Editing a nanobody against an S4 domain protein

The binder covers a patch of strands and loops on an RNA-binding S4 domain-containing protein from Bacteroidota, reaching to a nearby helix. This surface mixes exposed hydrophobic side chains with several glutamates.

Target sequence: MEFQLNGQEYIQLNDLLKVLSLVGTGGEAKIRILEGEVFLNGEVCQVIRKKLREGDVVQLGEMEILISA

Starting nanobody, 121 residues: QGQLVESGGGLVQPGGSLRLSCADAGDSSNLLLMAWYRQAPGKERELVARIFRLGIINYADFVKGRFTISRDNAKSTLYLQMNSLKPEDTAMYYCARVDRDRRIRGPIEYWGQGTRVTVSA

In silico complex, binder last:
Amino acid sequence: MEFQLNGQEYIQLNDLLKVLSLVGTGGEAKIRILEGEVFLNGEVCQVIRKKLREGDVVQLGEMEILISA
Amino acid sequence: QGQLVESGGGLVQPGGSLRLSCADAGDSSNLLLMAWYRQAPGKERELVARIFRLGIINYADFVKGRFTISRDNAKSTLYLQMNSLKPEDTAMYYCARVDRDRRIRGPIEYWGQGTRVTVSA
């Protein structure tokens, strides 16, 4: 799966999860991030508003998301 | 557990090609990514390329289309096709595997012993 920034410099991790409907609410996004369920470039990411830029890869469950320009 | 064995290194002239292989005996159910790293004498280990579980690929900027990472799931083998080799590509090349460790809620890394690549006239 690919998320295009479309001219934006970045997207925050919590917003990405909501926009792609991987969570139902921002509260759910926060909980899953803080519980260590999200990996960024192969490392656990627990920063809720982590800025994601072109080339970043997010993994959650069976989902794998490339951030593209 | 997570035994990685590299092969395919050697001595090659500038402009030549090599294909590195990494035999991976690990179970893929917790796989996050596999990668090639390299370390030249006196330098820090650096990422060359990585391939994520579902096939997303990142290359380091210095690769510039010269190398291709791939994984053969049937053979459980990671490859690095290296073309247009330059003397600055001389290094020890390491295979790495990153798995999700559900017990610690974090990643666990496995590394091979490396295979040497020498590019010289």

Numbering is sequential along each chain and follows no antibody scheme. The binder's CDR1 loop meets target Phe39 and Gln59, CDR2 lies along target Glu64, and CDR3 reaches target Phe39 and Glu35. All structures and binding effects here are computed, not measured, and may be mistaken. Each candidate is made from the template, meaning the best design so far.

1. L32I/L33F/I56L changes three hydrophobic binder residues. Leu32 rests on target Phe39 and Gln59, Leu33 grazes target Asn41 and Gly42, and Ile56 sits against target Val57, Glu64 and Leu66. Relative to the template, predicted binding deteriorates sharply. No reliable pose emerges, so the cause is unclear, though retaining hydrophobicity seems insufficient. The template stays.

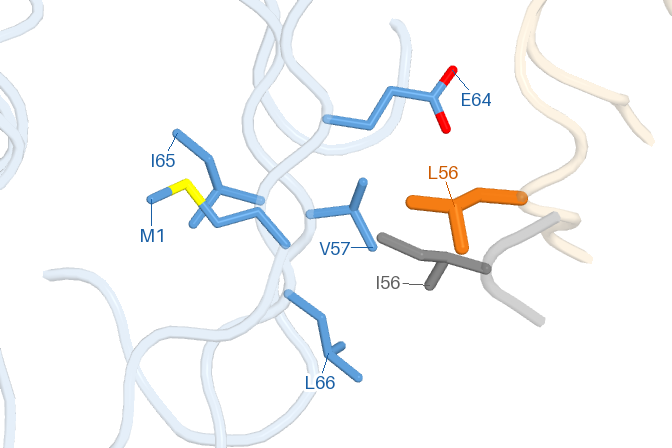
I56L near target Val57, Glu64 and Leu66, with the old side chain gray, the new one orange and target residues blue. Here and below, any dashes link polar atoms that lie close in one sampled model; a bond that most other predictions lack is treated as absent in the text.

2. L32F/R100S replaces two binder residues that lean on target Phe39. Following these edits, the binder is expected to bind far less tightly. Its placement is uncertain. Enlarging one side chain while shortening the other may spoil the fit around that ring, and both edits are dropped.

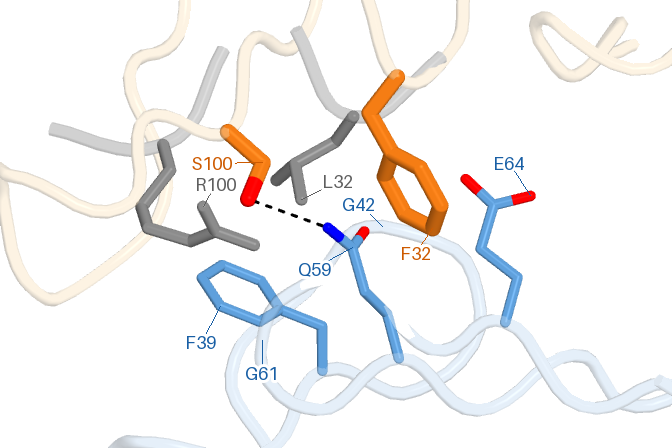
L32F/R100S with target Phe39, Gln59 and Gly61.

3. V98T/R105K alters binder Val98, which brushes target Gly42, and Arg105, which hydrogen-bonds to the backbone of target Glu35. Compared with the template, it produces roughly equivalent predicted binding. Thr98 keeps the light contact, while Lys105 only skims target Glu35, Gly36 and Val44, suggesting that the hydrogen bond is dispensable. The template stays.

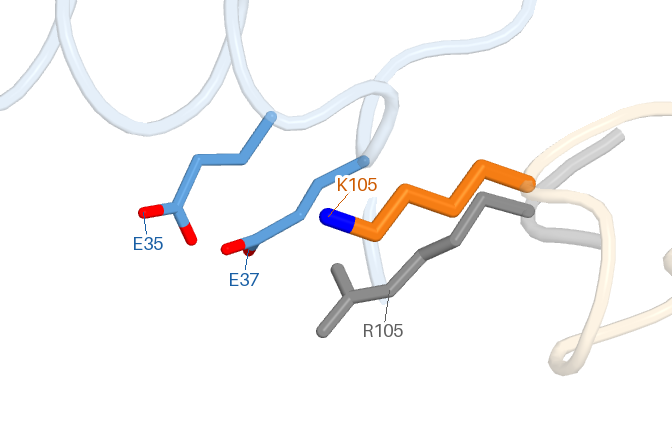
R105K beside target Glu35 and Glu37.

4. Here N58Q/D101N/R105K is examined. Binder Asn58 grazes target Asn41, Gly55 and Val57, Asp101 has no lasting contact, and Arg105 bonds to the target Glu35 backbone. Predicted binding is enhanced, and this candidate becomes the template. Gln58 and Lys105 hydrogen-bond to the backbones of target Gly55 and Leu34, respectively. Asn101 stays unengaged, and binder Arg50 loses its bond to target Asn41. Glutamine's longer reach may help, but no edit is isolated.

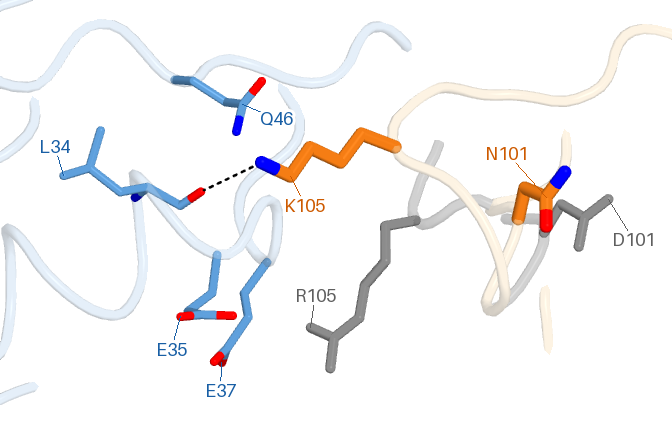
D101N/R105K with target Leu34, Glu35 and Gln46.

5. L32Y/R53K changes binder Leu32, on target Phe39 and Gln59, and Arg53, which forms a salt bridge with target Glu62. Against the template, modelled binding deteriorates greatly. Yet both replacements keep the old contacts, and Tyr32 adds a hydrogen bond to the target Gly61 backbone. Among other rearrangements, binder Arg100 leaves target Phe39, perhaps crowded by tyrosine. The contacts do not clearly explain so large a loss, and the edits are discarded.

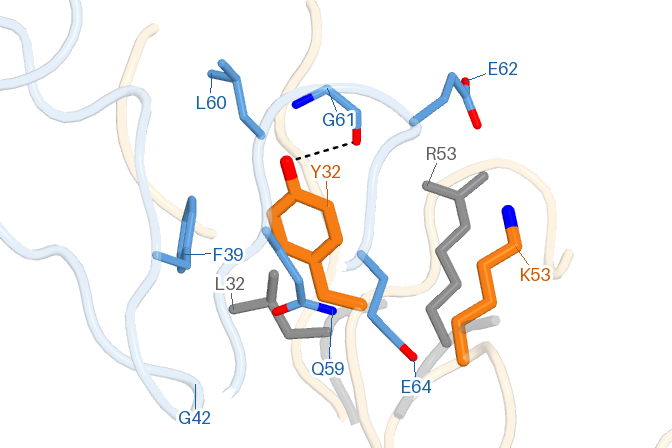
L32Y/R53K with target Phe39, Gln59, Gly61 and Glu62.

6. R100E/K105I removes two positive charges from the binder. Arg100 lies on target Phe39 and bonds to the target Gly61 backbone, while Lys105 bonds to target Leu34. After these edits, the binder is predicted to hold about as tightly as the template, which stays. Glu100 still lies on the ring, and Ile105 rests against target Glu35, Gly36 and Val44. Positive charge appears optional at both positions.

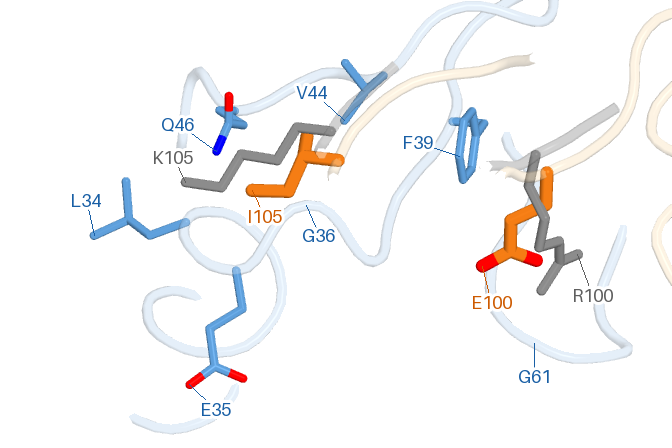
R100E/K105I with target Glu35, Gly36, Phe39 and Val44.

7. L32V/V98Y/G106D shortens binder Leu32, the partner of target Phe39 and Gln59. It also enlarges Val98, lightly touching target Gly42, and Gly106, lightly touching target Phe39 and Val44. The combination produces much looser computed binding than the template and is dropped. The binder shifts, with Tyr98 settling on target Gly42 while Val32 and Asp106 make no stable contact. Valine may be too short, or the bulkier CDR3 may displace the binder.

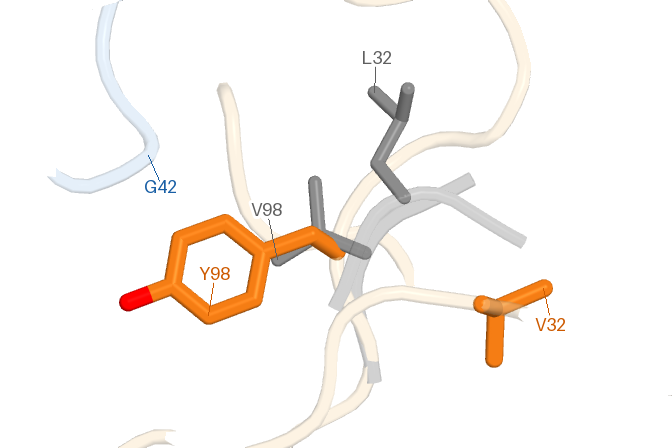
L32V/V98Y near target Gly42, with the old binder laid onto the new pose.

8. Consider L33D/Q58I. Binder Leu33 brushes target Asn41 and Gly42, and Gln58 hydrogen-bonds to the target Gly55 backbone. Predicted binding is greatly diminished, with no dependable pose. Isoleucine's side chain cannot make that bond, and aspartate may be costly to shield from water, so either could contribute. Neither is kept.

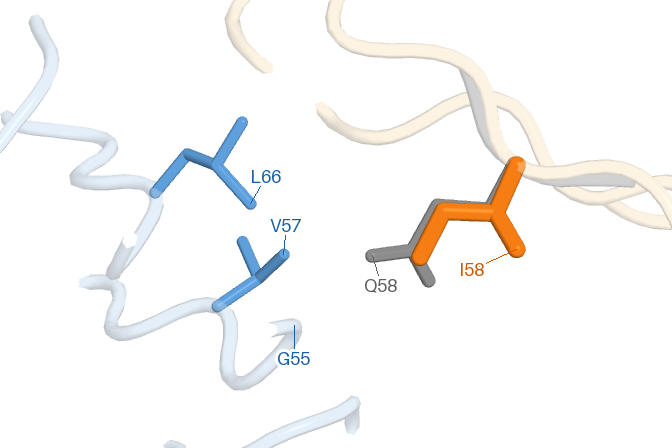
Q58I near target Gly55, Val57 and Leu66, with the variant laid onto the template's pose.

9. L32Y/K105L revisits binder Leu32, on target Phe39 and Gln59, and Lys105, bonded to target Leu34. Relative to the template, expected binding deteriorates steeply, and the binder cannot be placed with confidence. Position 105 tolerates a similar hydrophobic residue in candidate 6, whereas both Tyr32 candidates fare badly, making tyrosine the likelier cause. The template stays.

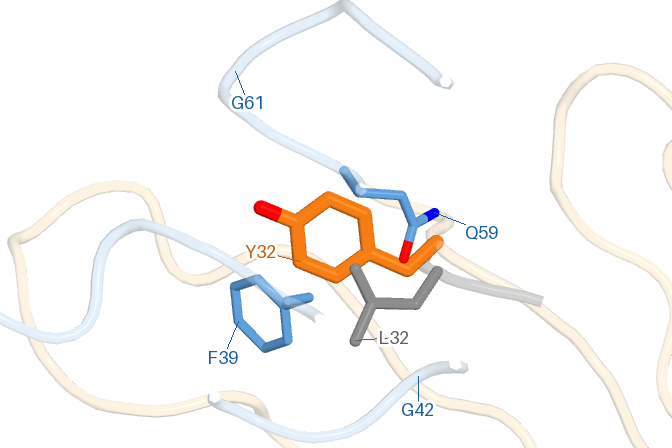
L32Y with target Phe39, Gln59 and Gly61.

10. L54D/P107F replaces binder Leu54, which meets target Glu64 through packing and a backbone hydrogen bond, and Pro107, which rests on target Glu43. Following these edits, the binder is predicted to bind far less tightly, so both are dropped. There is no trustworthy pose to inspect. Aspartate could repel target Glu64, and phenylalanine could be too bulky.

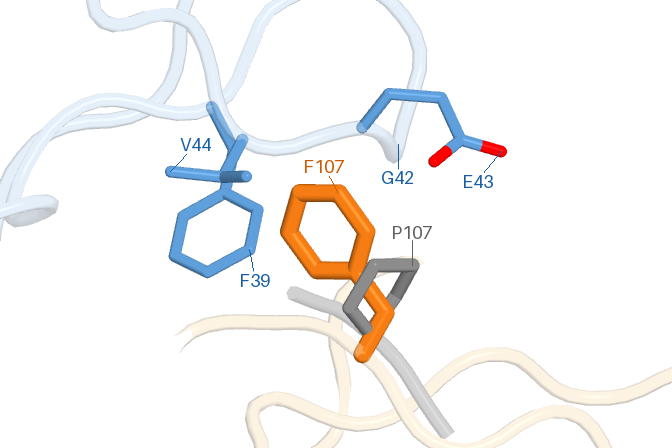
P107F near target Phe39, Glu43 and Val44, with the variant laid onto the template's pose.

11. L33N/G55K/I56Y changes binder Leu33, grazing target Asn41 and Gly42, binder Gly55, grazing target Glu64, and binder Ile56, seated on target Val57, Glu64 and Leu66. Compared with the template, it produces far looser predicted binding and no convincing pose. Larger side chains might push CDR2 off the target strand, although the polar edit at 33 may also matter. None is kept.

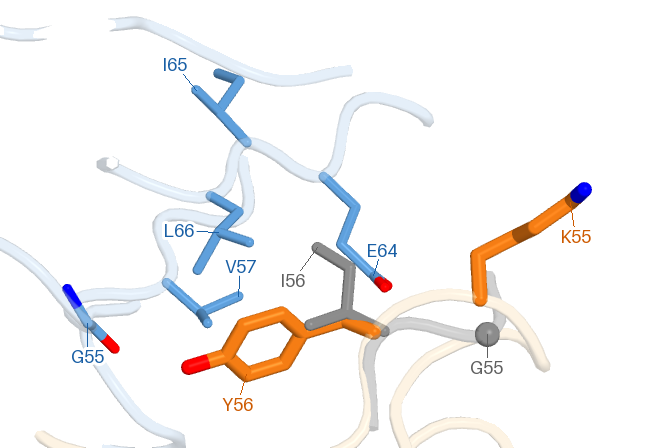
G55K/I56Y near target Val57, Glu64 and Leu66, with the variant laid onto the template's pose.

12. Here V98S/N101D/K105R is examined. Binder Val98 brushes target Gly42, Asn101 has no stable partner, and Lys105 bonds to target Leu34. Modelled binding is essentially unaffected, and the template stays. Ser98 and Asp101 add no contacts, but Arg105 forms a salt bridge with target Glu35 and bonds to its backbone. Binder Leu32 loses its packing against target Gln59, which may offset any benefit.

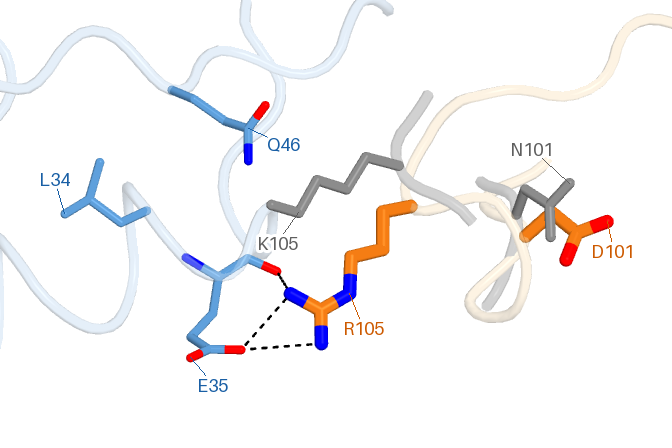
N101D/K105R with target Leu34, Glu35 and Gln46.

13. K105R/I108T replaces binder Lys105, bonded to the target Leu34 backbone, and Ile108, which has no lasting target contact. Relative to the template, predicted binding improves, and both edits carry forward. Arg105 lies against target Glu35 and forms a salt bridge with it, while Thr108 remains unengaged. Candidate 12 has that bridge without a gain, so Thr108 may help indirectly, or the other edits there may mask arginine's benefit.

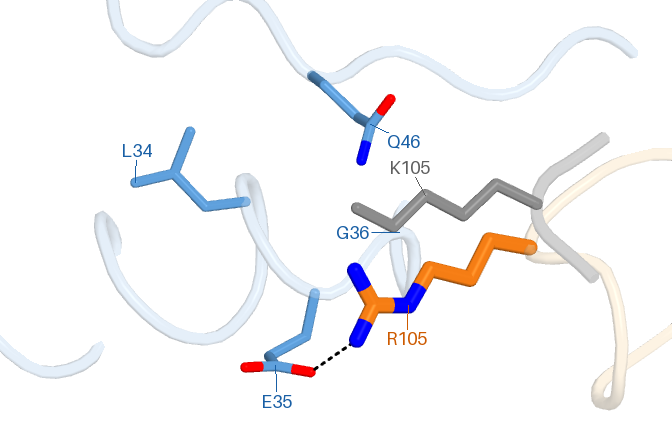
K105R beside target Leu34, Glu35 and Gly36.

14. L32I/L33G alters binder Leu32, on target Phe39 and Gln59, and Leu33, skimming target Asn41 and Gly42. With these edits, the binder is expected to bind much less tightly, and the template stays. Ile32 keeps the ring contact and the backbone bond to target Gln59 but no longer packs against that glutamine. Gly33 makes no steady contact, and binder Phe52 trades target Glu64 for Gln59. Altered branching or a more flexible loop could be responsible.

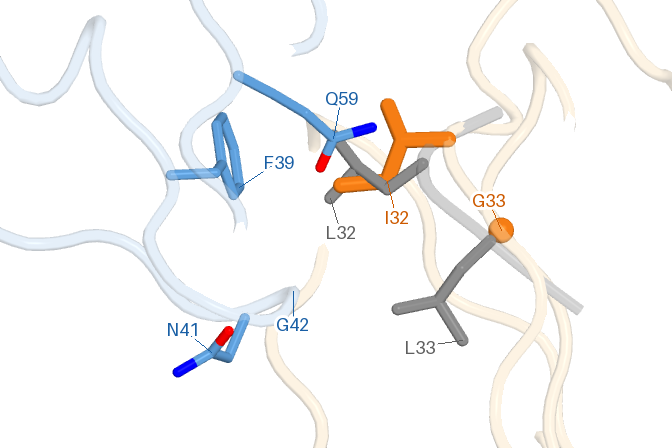
L32I/L33G with target Phe39, Asn41, Gly42 and Gln59.

15. V98T/P107A changes binder Val98, brushing target Gly42, and Pro107, now resting on target Phe39 and Glu43. The pair produces tighter predicted binding and becomes the template. Thr98 still brushes target Gly42, and Ala107 only grazes target Phe39 and Gly42. Elsewhere, binder Gly55 gains a backbone hydrogen bond to target Glu64, and binder Glu109 no longer sits close to target Glu43. Better seating and less charge repulsion may explain the gain, though neither edit is tested alone.

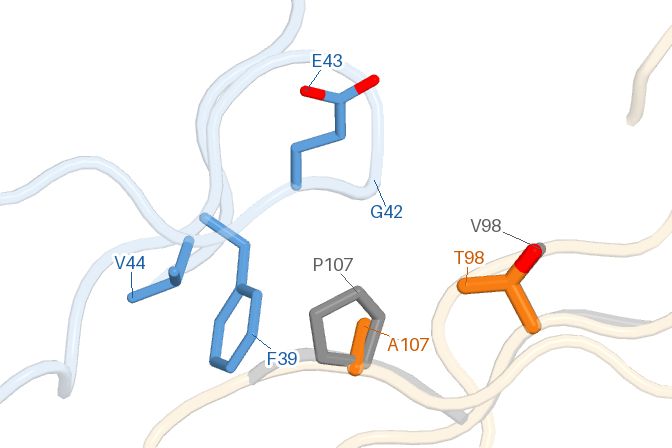
V98T/P107A with target Phe39, Gly42 and Glu43.

16. Consider L54T/Q58S. Binder Leu54 lies against target Glu64 and bonds to it through the backbone, while Gln58 bonds to the target Gly55 backbone. Computed binding is strongly diminished, and the pose is uncertain. Serine is probably too short to keep glutamine's bond, and threonine may cover the glutamate poorly. Both edits are dropped.

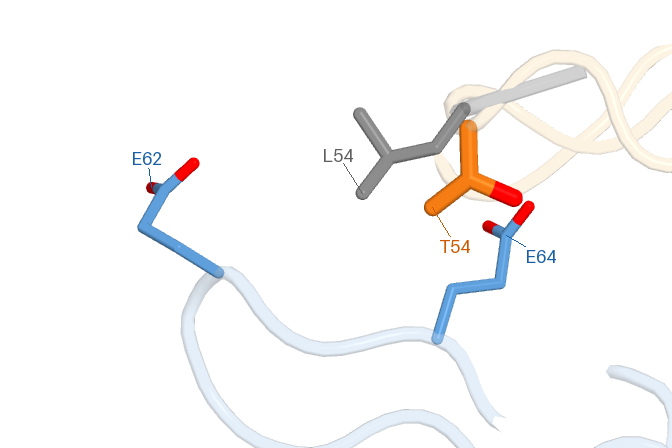
L54T near target Glu62 and Glu64, with the variant laid onto the template's pose.

The best design is candidate 15, predicted to bind far better than the start, with a confidently modelled interface. It carries N58Q/V98T/D101N/P107A/I108T, and position 105 is back to arginine.

Final sequence: QGQLVESGGGLVQPGGSLRLSCADAGDSSNLLLMAWYRQAPGKERELVARIFRLGIIQYADFVKGRFTISRDNAKSTLYLQMNSLKPEDTAMYYCARTDRNRRIRGATEYWGQGTRVTVSA

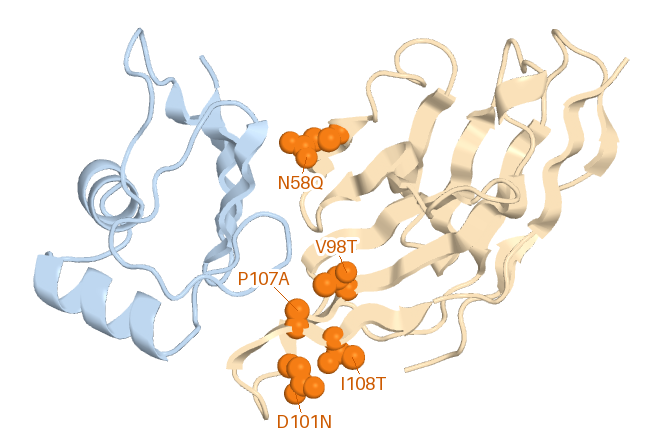
The final complex, with the target pale blue, the binder pale orange and side chains that differ from the start as orange spheres.

For this target, the predictions favor closely fitted hydrophobic side chains supported by backbone hydrogen bonds. Binder Leu32 suits target Phe39 and Gln59: every candidate replacing it fares much worse, although always with other edits alongside. In CDR2, Phe52, Leu54 and Ile56 together cover target Asn41, Val57, Glu64 and Leu66, while the backbone of binder residues 53 to 56, including the small Gly55, bonds to target Glu64. Around this core, long polar side chains are favored, with binder Arg53 pairing with target Glu62, Gln58 reaching target Gly55, and Arg105 pairing with target Glu35.

CDR3 appears more forgiving. Arginine or glutamate at binder position 100 can rest on target Phe39, position 105 accepts several side chains, and the best design has a small residue at 107. The predictions argue against aromatic or beta-branched residues at 32, added bulk at 55, 56 or 107, and replacing Leu33, Leu54 or Gln58, though each of these warnings comes from combined edits.